Nanobody substitutions against a Capnocytophaga DUF2262 protein

The target is a DUF2262 domain-containing protein from Capnocytophaga, possibly a single domain of it. The site spans strands bearing aromatic, aliphatic and acidic side chains, their neighboring loops, and a helix near the C terminus.

Target sequence: MKSLQLTDLKKHETLPNSYQVSLAYKGRKVDLILDNYAYSLQQLLETANNLLVSLPDMDSKARRYLAQENIERFNTCREQQQEPTVSEEYLEHAMQLSAIQLFDESIDFYYHLNCDKDYQLIVEVDLLRGYKNPTFRQWFADAQVENKYLKKVTSFLKKVFKGK

Starting nanobody (VHH): QVQLAESGGGLVQAGGSLRLSCAASGRTSSLHVMGWFRQAPGKERDFVAGIYLRSGITYYADSVKGRFTITRDNYKNTLYLQMDSLKPEDTAVYYCKGTKIFIPVGLYEDVWGQGTLVTVSS

Structure prediction before any mutation:
């Protein structure tokens, strides 16, 4: 994967100090969001390029974690659809990385899981123990429905930037 | 994960001042917004003041504008609310809130502190 340059970045349409770029990864488009918090944009870009070196390994580990966390839910859904159950290995390879959000040194990976409908899986990646020993925490949501914990950002942004 | 802890509440005379602190720990760089809310007895939790952490843009409820000031430390791990010219109607439990935006999917999550009581006597 080719190193990113400042000229590859596009400013986020509504959120100041956030940037995005589309990556070609394993024959798919993956959106990378750079959230410029305490780092300079140059430092954040350097962090992003270091992440890209480790991305295949981290993606594989994240998908293995997600498969373990979701296999029971996924197979329950498949049985309700009158389809055969699958292994964790099958599920691990069925999930595809769709987006990455980078916050200085913190990382979120975004995946889709499709059964009766499209579900959003968000994985918080904790690198406290280094790139070789990430720890993970997932959020599971219906991609089109708000839940108790995840709300649509559009009305929130109006309050922050327009409804003052 | 982010944890928030408020401090600095107490009893103060009308016209006085108080400064609240909100210490953030954990994945603090993932927060996009921090703010203060308050809940008076028998009322819903109301917005007081907020800051967009990436740019430093601040915003205030009309009832506190010009009297309250939201700030953050140099390391962006502690949020402050300076409350001046306090009135009895400012009496409430004050809550710190952090908001993480999941940009690729257009969703957000709030995390709340435990609250700190402010009592303004006449």
């Amino acid at each position: 994967m080719k190193s990113l340059q400042l000229t590859d970045l596009k400013k986020h349409e509504t959120l100041p100090n956030s940037y995005q770029v589309s990556l070609a990864y394993k024959g798919r488009k993956v959106d990378l969001i750079l959230d410029n918090y305490a780092y300079s944009l140059q430092q954040l870009l350097e962090t992003a390029n270091n992440l890209l070196v480790s991305l295949p390994d981290m993606d594989s580990k994240a998908r293995r974690y997600l498969a373990q966390e979701n296999i029971e839910r996924f197979n329950t859904c498949r049985e309700q659809q009158q389809e055969p159950t699958v292994s964790e290995e099958y599920l691990e390879h069925a999930m595809q990385l769709s987006a990455i959000q980078l916050f200085d040194e913190s990382i979120d990976f975004y995946y889709h899981l499709n059964c009766d409908k499209d579900y959003q899986l968000i994985v918080e990646v904790d690198l406290l123990r280094g790139y070789k020993n990430p720890t993970f925490r997932q959020w599971f949501a219906d991609a089109q429905v708000e839940n108790k914990y995840l709300k649509k950002v559009t009305s929130f942004l109006k309050k922050v930037f327009k409804g003052k | 994960q982010v944890q928030l802890a408020e401090s600095g509440g107490g009893l103060v005379q009308a016209g006085g001042s108080l400064r609240l602190s909100c210490a953030a720990s954990g994945r603090t760089s993932s927060l996009h917004v921090m703010g203060w809310f308050r809940q008076a007895p028998g009322k819903e939790r109301d917005f007081v003041a907020g800051i967009y952490l990436r740019s430093g843009i601040t915003y205030y409820a009309d009832s506190v504008k010009g009297r309250f000031t939201i700030t953050r430390d140099n390391y962006k791990n502690t949020l402050y609310l300076q409350m001046d010219s306090l009135k009895p109607e400012d009496t409430a439990v004050y809550y710190c809130k952090g908001t993480k935006i999941f940009i690729p999917v257009g969703l957000y999550e709030d995390v709340w502190g435990q609250g700190t009581l402010v009592t303004v006597s006449s």

Residues are numbered sequentially along each chain, without an antibody numbering scheme. All structures and binding effects here are computed, and none is measured. Each mutant is built from and compared with the reference, the best design so far, which is initially the starting nanobody.

1. The predicted grip of the Tyr52Lys, Tyr59Gly, Phe102Thr mutant on the target loosens sharply. In the reference, CDR2 residue Tyr52 rests against target Pro16 and Phe161, and Tyr59 against target Val160 and Lys164. Phe102 in CDR3 sits among target Tyr110, Ile122, Trp139 and Leu150. The mutant cannot be placed reliably. Removing three rings plausibly costs nonpolar packing, but their separate contributions are unknown.

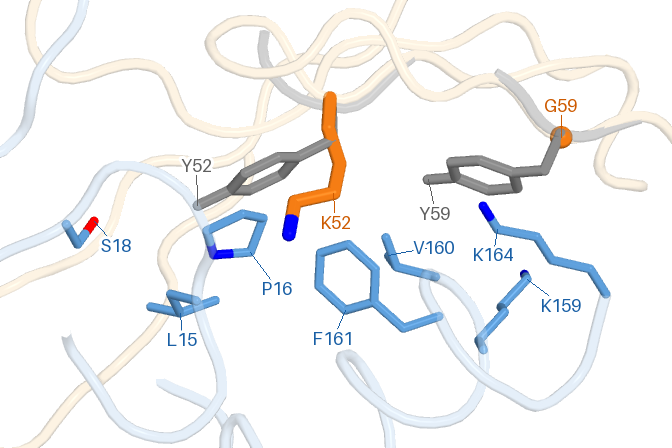
Tyr52Lys and Tyr59Gly overlaid on the reference pose near target Pro16, Val160, Phe161 and Lys164, with old side chains gray, new ones orange and target residues blue. The close-ups each come from a single predicted structure, whose polar contacts are dashed; the description keeps to bonds found in a majority of the models.

2. Engineered into the reference, Thr58Ala greatly loosens modelled binding. This CDR2 threonine only grazes target Lys164, yet the alanine mutant has no dependable pose. The contacts do not explain so large an effect.

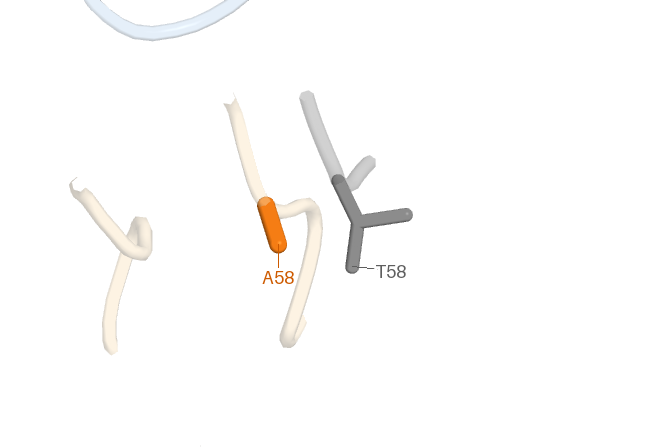
Thr58Ala, with no target residue close enough to be drawn.

3. His32Leu is predicted to strongly disfavor complex formation. His32 in CDR1 lies against target Asp35 and hydrogen bonds to it, while the mutant's placement is uncertain. Leucine offers a carboxylate no polar partner, which may account for the loss.

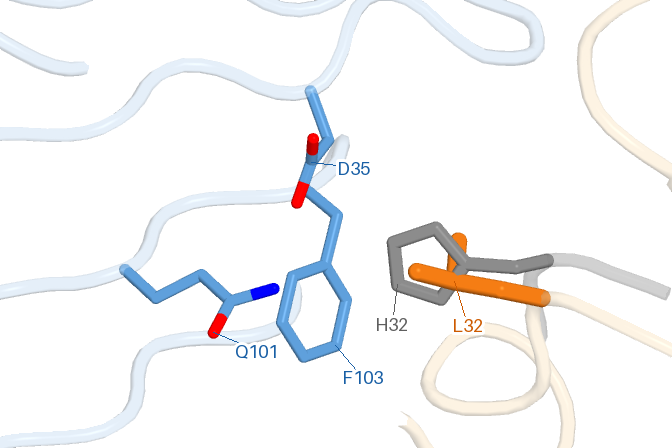
His32Leu beside target Asp35, Gln101 and Phe103.

4. The computed interaction between the target and the Ile101Phe mutant suffers badly. Ile101 in CDR3 contacts target Val153 and Phe156, and its backbone hydrogen bonds to target Gln101. No trustworthy pose emerges with phenylalanine. Both side chains are hydrophobic, so the ring's size or shape is the likelier problem.

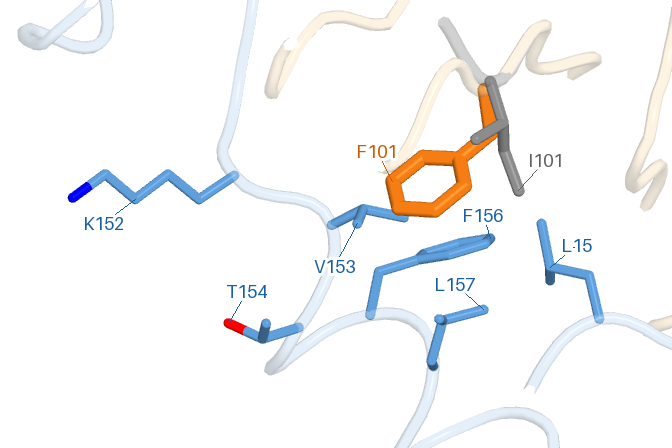
Ile101Phe overlaid on the reference pose near target Leu15, Val153, Phe156 and Leu157.

5. The modelled grip of the Glu109Ser mutant on the target tightens. Glu109 in CDR3 holds a negative charge close to target Glu124, whereas the neutral serine hydrogen bonds to target Asp142. Relief of repulsion is a reasonable explanation, perhaps helped by the new bond. The pose also shifts: binder Pro104 leaves target Gln101, and binder Tyr108 now lies along target Asp142 and Ala143. This mutant becomes the reference.

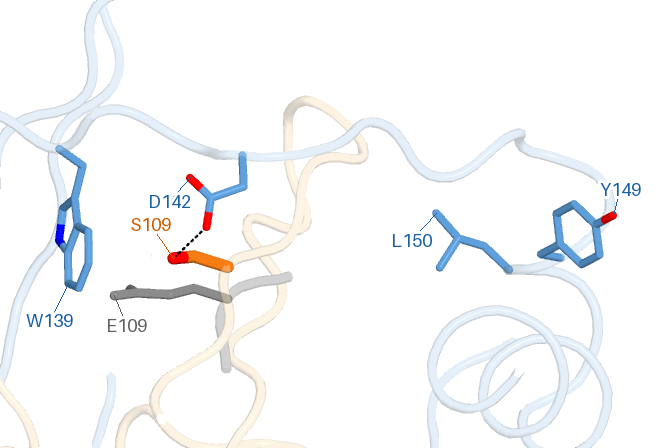
Glu109Ser with target Trp139, Asp142, Tyr149 and Leu150.

6. Introduced into the new reference, His32Ile loosens predicted binding. The histidine hydrogen bonds to target Asp35 and leans on target Phe103, while isoleucine merely brushes target Leu15 and Phe156. In the shifted pose, binder Arg27 and Lys100 gain salt bridges and binder Ile103 loses target His12. As with leucine, the result suggests that a hydrophobic side chain cannot replace the polar contact.

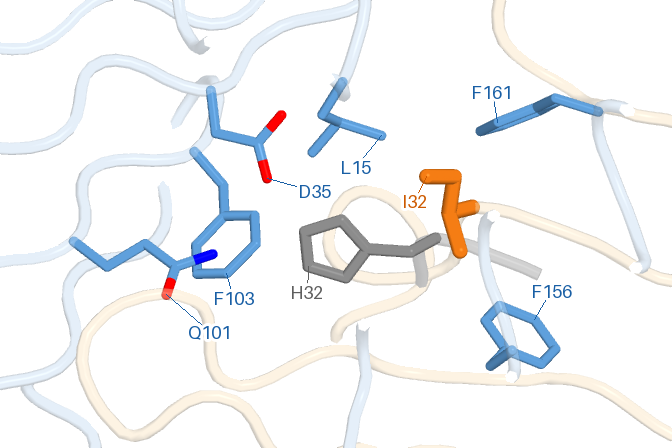
His32Ile with target Leu15, Asp35, Phe103 and Phe156.

7. Val105Pro is expected to disfavor complex formation by a wide margin. Val105 in CDR3 fits against target Tyr110 and Gln120, but proline scarcely reaches the latter. The pose moves, and the backbone hydrogen bond of binder Ile103 switches from target Gln101 to target Tyr110. Proline restricts the backbone and lacks an amide hydrogen, so it may distort this stretch of loop.

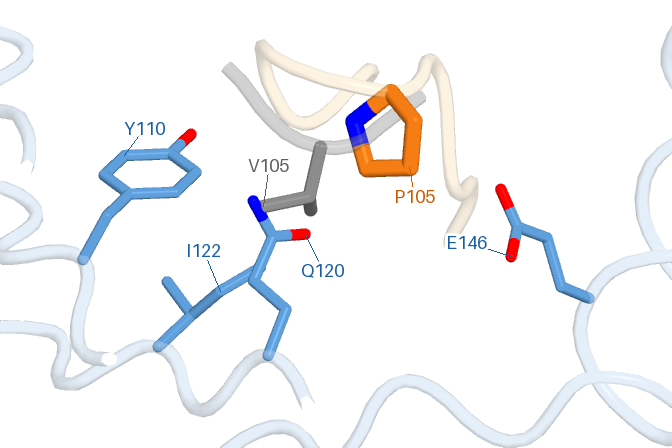
Val105Pro near target Tyr110, Gln120, Ile122 and Glu146.

8. The predicted interaction between the target and the Tyr108Phe mutant is essentially unaffected. Either ring at this CDR3 position lies against target Ala143 and Val145. Backbone hydrogen bonding to target Asp142 persists, though that to target Ala143 disappears, and binder Val33 loses target Phe156. The hydroxyl appears dispensable. The reference keeps tyrosine.

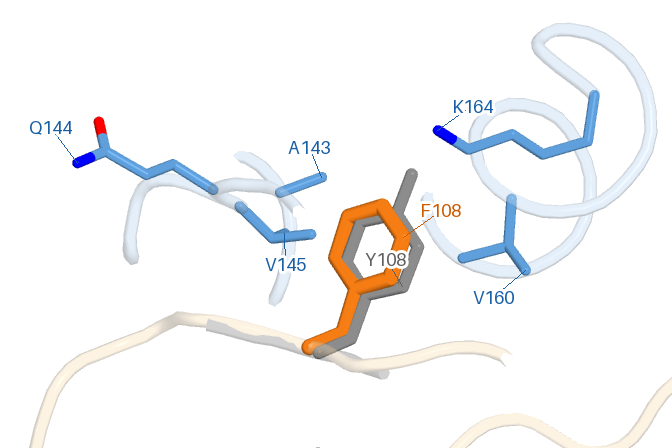
Tyr108Phe beside target Ala143, Gln144 and Val145.

9. The computed grip of the Leu53Ile, Lys97Tyr, Val105Met mutant loosens. Leu53 in CDR2 touches target Tyr37, and Lys97 in CDR3 hydrogen bonds to the backbone of target Val160. Neither replacement holds a steady contact. Binder Met105 keeps the valine's partners and adds target Ile122, but the pose shifts and binder Gln1, Arg27 and Ser29 lose packing. These losses may outweigh the methionine's extra reach, although no substitution is tested alone.

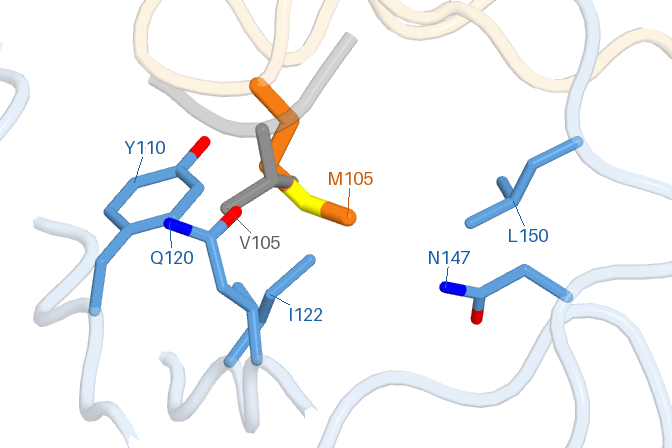
Val105Met with target Tyr110, Gln120 and Ile122.

10. Engineered together into the reference, Ile57Arg, Ser109Glu and Asp110Glu greatly loosen predicted binding. Ile57 in CDR2 only skims target Val153, Thr154 and Leu157. In CDR3, Ser109 hydrogen bonds to target Asp142, which binder Asp110 hardly touches. The mutant has no reliable pose. Restoring Glu109 undoes the gain of mutant 5 and probably contributes, but the other substitutions may also matter.

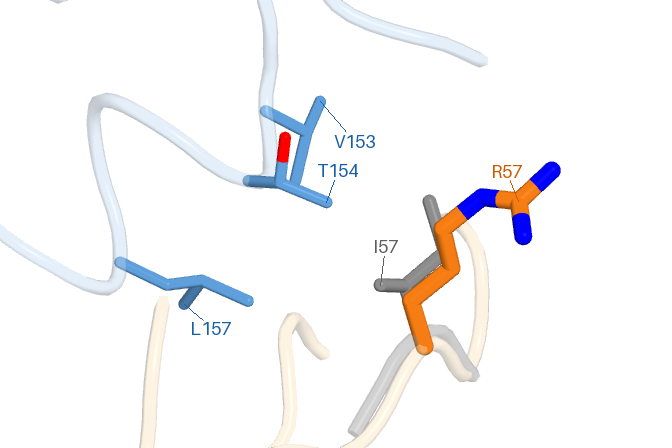
Ile57Arg overlaid on the reference pose near target Val153, Thr154 and Leu157.

11. His32Tyr, Lys100Gln and Phe102Leu together are predicted to strongly disfavor complex formation. Binder His32 bonds to target Asp35. Lys100 in CDR3 forms a salt bridge with target Asp108 and lies against target Phe103 and Trp139. Binder Phe102 nestles among target Tyr110, Ile122, Trp139 and Ala141. The mutant cannot be positioned with confidence, and added bulk at 32, lost charge at 100 or the missing ring at 102 could each be responsible.

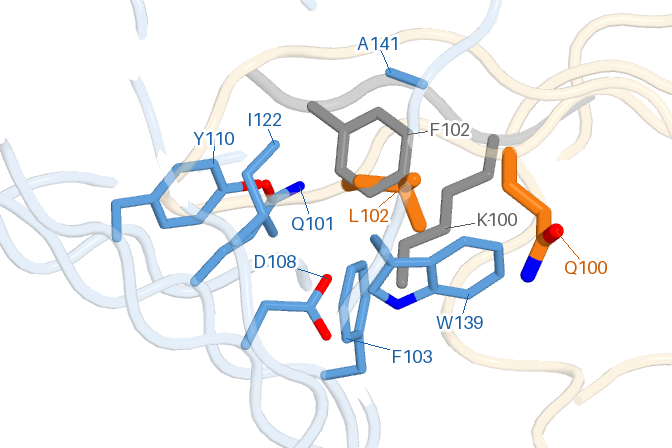
Phe102Leu and Lys100Gln overlaid on the reference pose near target Phe103, Asp108, Tyr110, Ile122 and Trp139.

12. The modelled interaction between the target and the Arg54Tyr, Leu107Pro, Tyr108Asp mutant suffers severely. Arg54 in CDR2 forms a salt bridge with target Asp35 and contacts target Asn17 and Tyr37. In CDR3, Leu107 meets target Ala141 and Gln144, and Tyr108 meets target Ala143 and Val145. No clear pose results. Possible causes, inseparable here, are the lost salt bridge, a constrained backbone, and an acid replacing a ring near target Asp142.

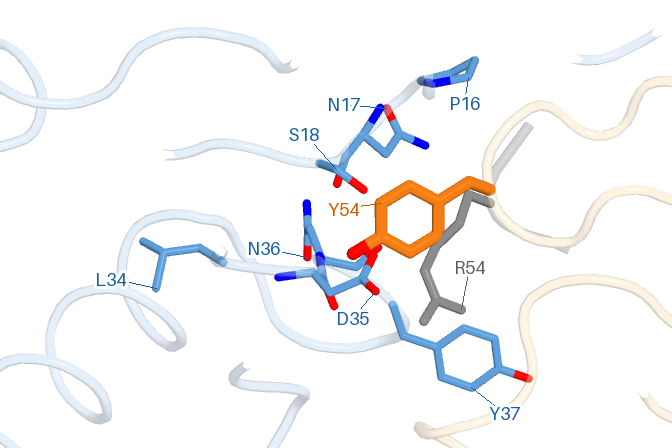
Arg54Tyr overlaid on the reference pose near target Pro16, Asn17, Asp35 and Tyr37.

13. The predicted grip of the Pro104Thr mutant loosens greatly. Pro104 in CDR3 sits against target Ile33, Ala99 and Tyr110, and threonine keeps only the latter two. Binder Arg54 also loses its backbone hydrogen bond with target Asn17. These changes seem modest for the outcome, so proline may also help hold the loop's shape.

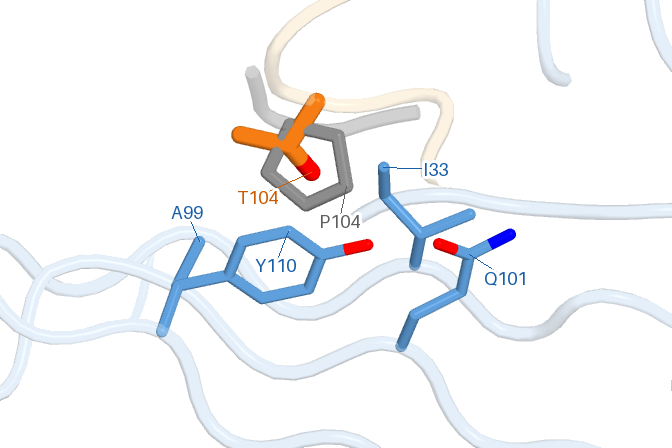
Pro104Thr with target Ile33, Ala99, Gln101 and Tyr110.

14. Placed in the reference, Ile103Glu roughly preserves computed binding. Ile103 in CDR3 touches target His12, Leu15 and Gln101, with a backbone hydrogen bond to the last. Glutamate retains only target His12, while binder Arg54 gains contact with target Pro16 and loses its bond with target Asn17. The contacts do not explain this tolerance. The reference keeps isoleucine.

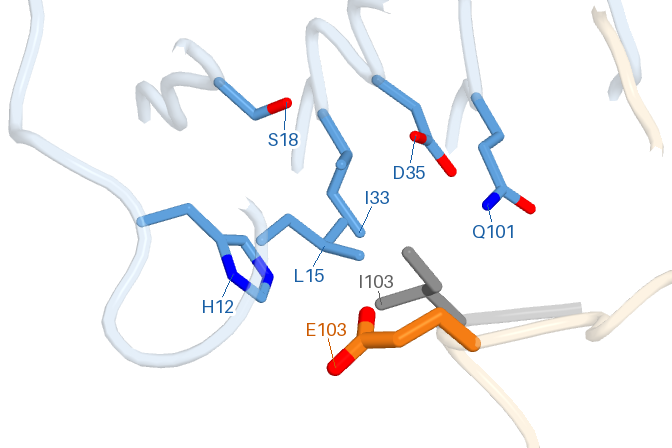
Ile103Glu near target His12, Leu15, Ile33 and Gln101.

15. Arg27Ile, Gly106Leu and Ser109Asn together are predicted to favor complex formation. In CDR1, Ile27 gives up the arginine's salt bridge with target Glu124, still packs against that residue and target Ser106, and adds target Asp126 and Leu128. In CDR3, Leu106 contacts target Leu150 in place of the glycine's backbone bond to target Val145. Binder Asn109 rests on target Trp139 instead of bonding to target Asp142. Binder Lys100 gains a salt bridge with target Glu124, and binder Phe102 and Tyr108 reach target Phe140 and Phe156, respectively. Broader packing may explain the gain, which belongs to the set as a whole. This mutant becomes the reference.

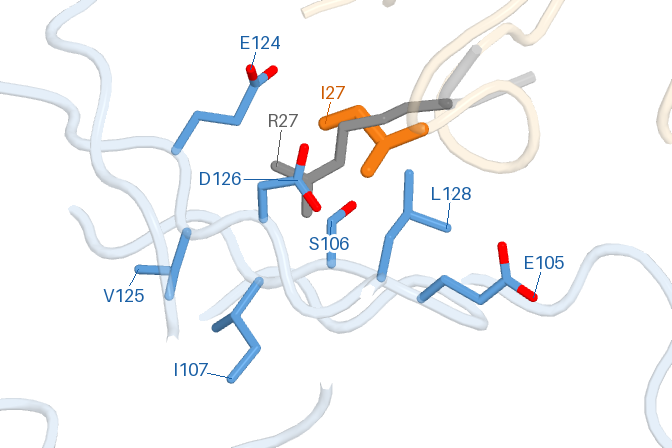
Arg27Ile with target Ser106, Glu124, Asp126 and Leu128.

Mutant 15 is the best design overall, differing from the start by Arg27Ile, Gly106Leu and Glu109Asn, the last by way of serine. Its predicted binding is far better than the starting nanobody's, and its interface is modelled with confidence.

Final sequence: QVQLAESGGGLVQAGGSLRLSCAASGITSSLHVMGWFRQAPGKERDFVAGIYLRSGITYYADSVKGRFTITRDNYKNTLYLQMDSLKPEDTAVYYCKGTKIFIPVLLYNDVWGQGTLVTVSS

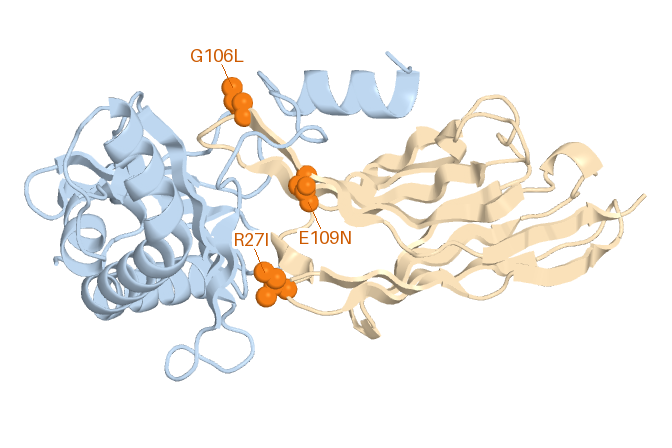
The whole final complex, with the target pale blue, the binder pale orange and side chains that differ from the start as orange spheres.

The predictions favor a binder whose CDR3 carries the interface with closely fitted hydrophobic side chains. Single substitutions support Ile101 against target Phe156, Pro104 against target Ile33, Ala99 and Tyr110, and Val105 against target Tyr110 and Gln120. They also support a polar His32 in CDR1 facing target Asp35. Binder Phe102 occupies the patch around target Tyr110, Ile122 and Trp139, binder Lys100 pairs with target Asp108 and Glu124, and binder Arg54 pairs with target Asp35, though these three are changed only in combinations.

The models also prefer a neutral polar residue at binder position 109, and the best design combines it with aliphatic side chains at 27 and 106. Phenylalanine at 108 and glutamate at 103 are tolerated without predicted gain. On the binder, the predictions argue against glutamate at 109, leucine or isoleucine at 32, phenylalanine at 101, threonine at 104 and proline at 105. They also favor keeping binder Thr58, despite its minimal contact with the target.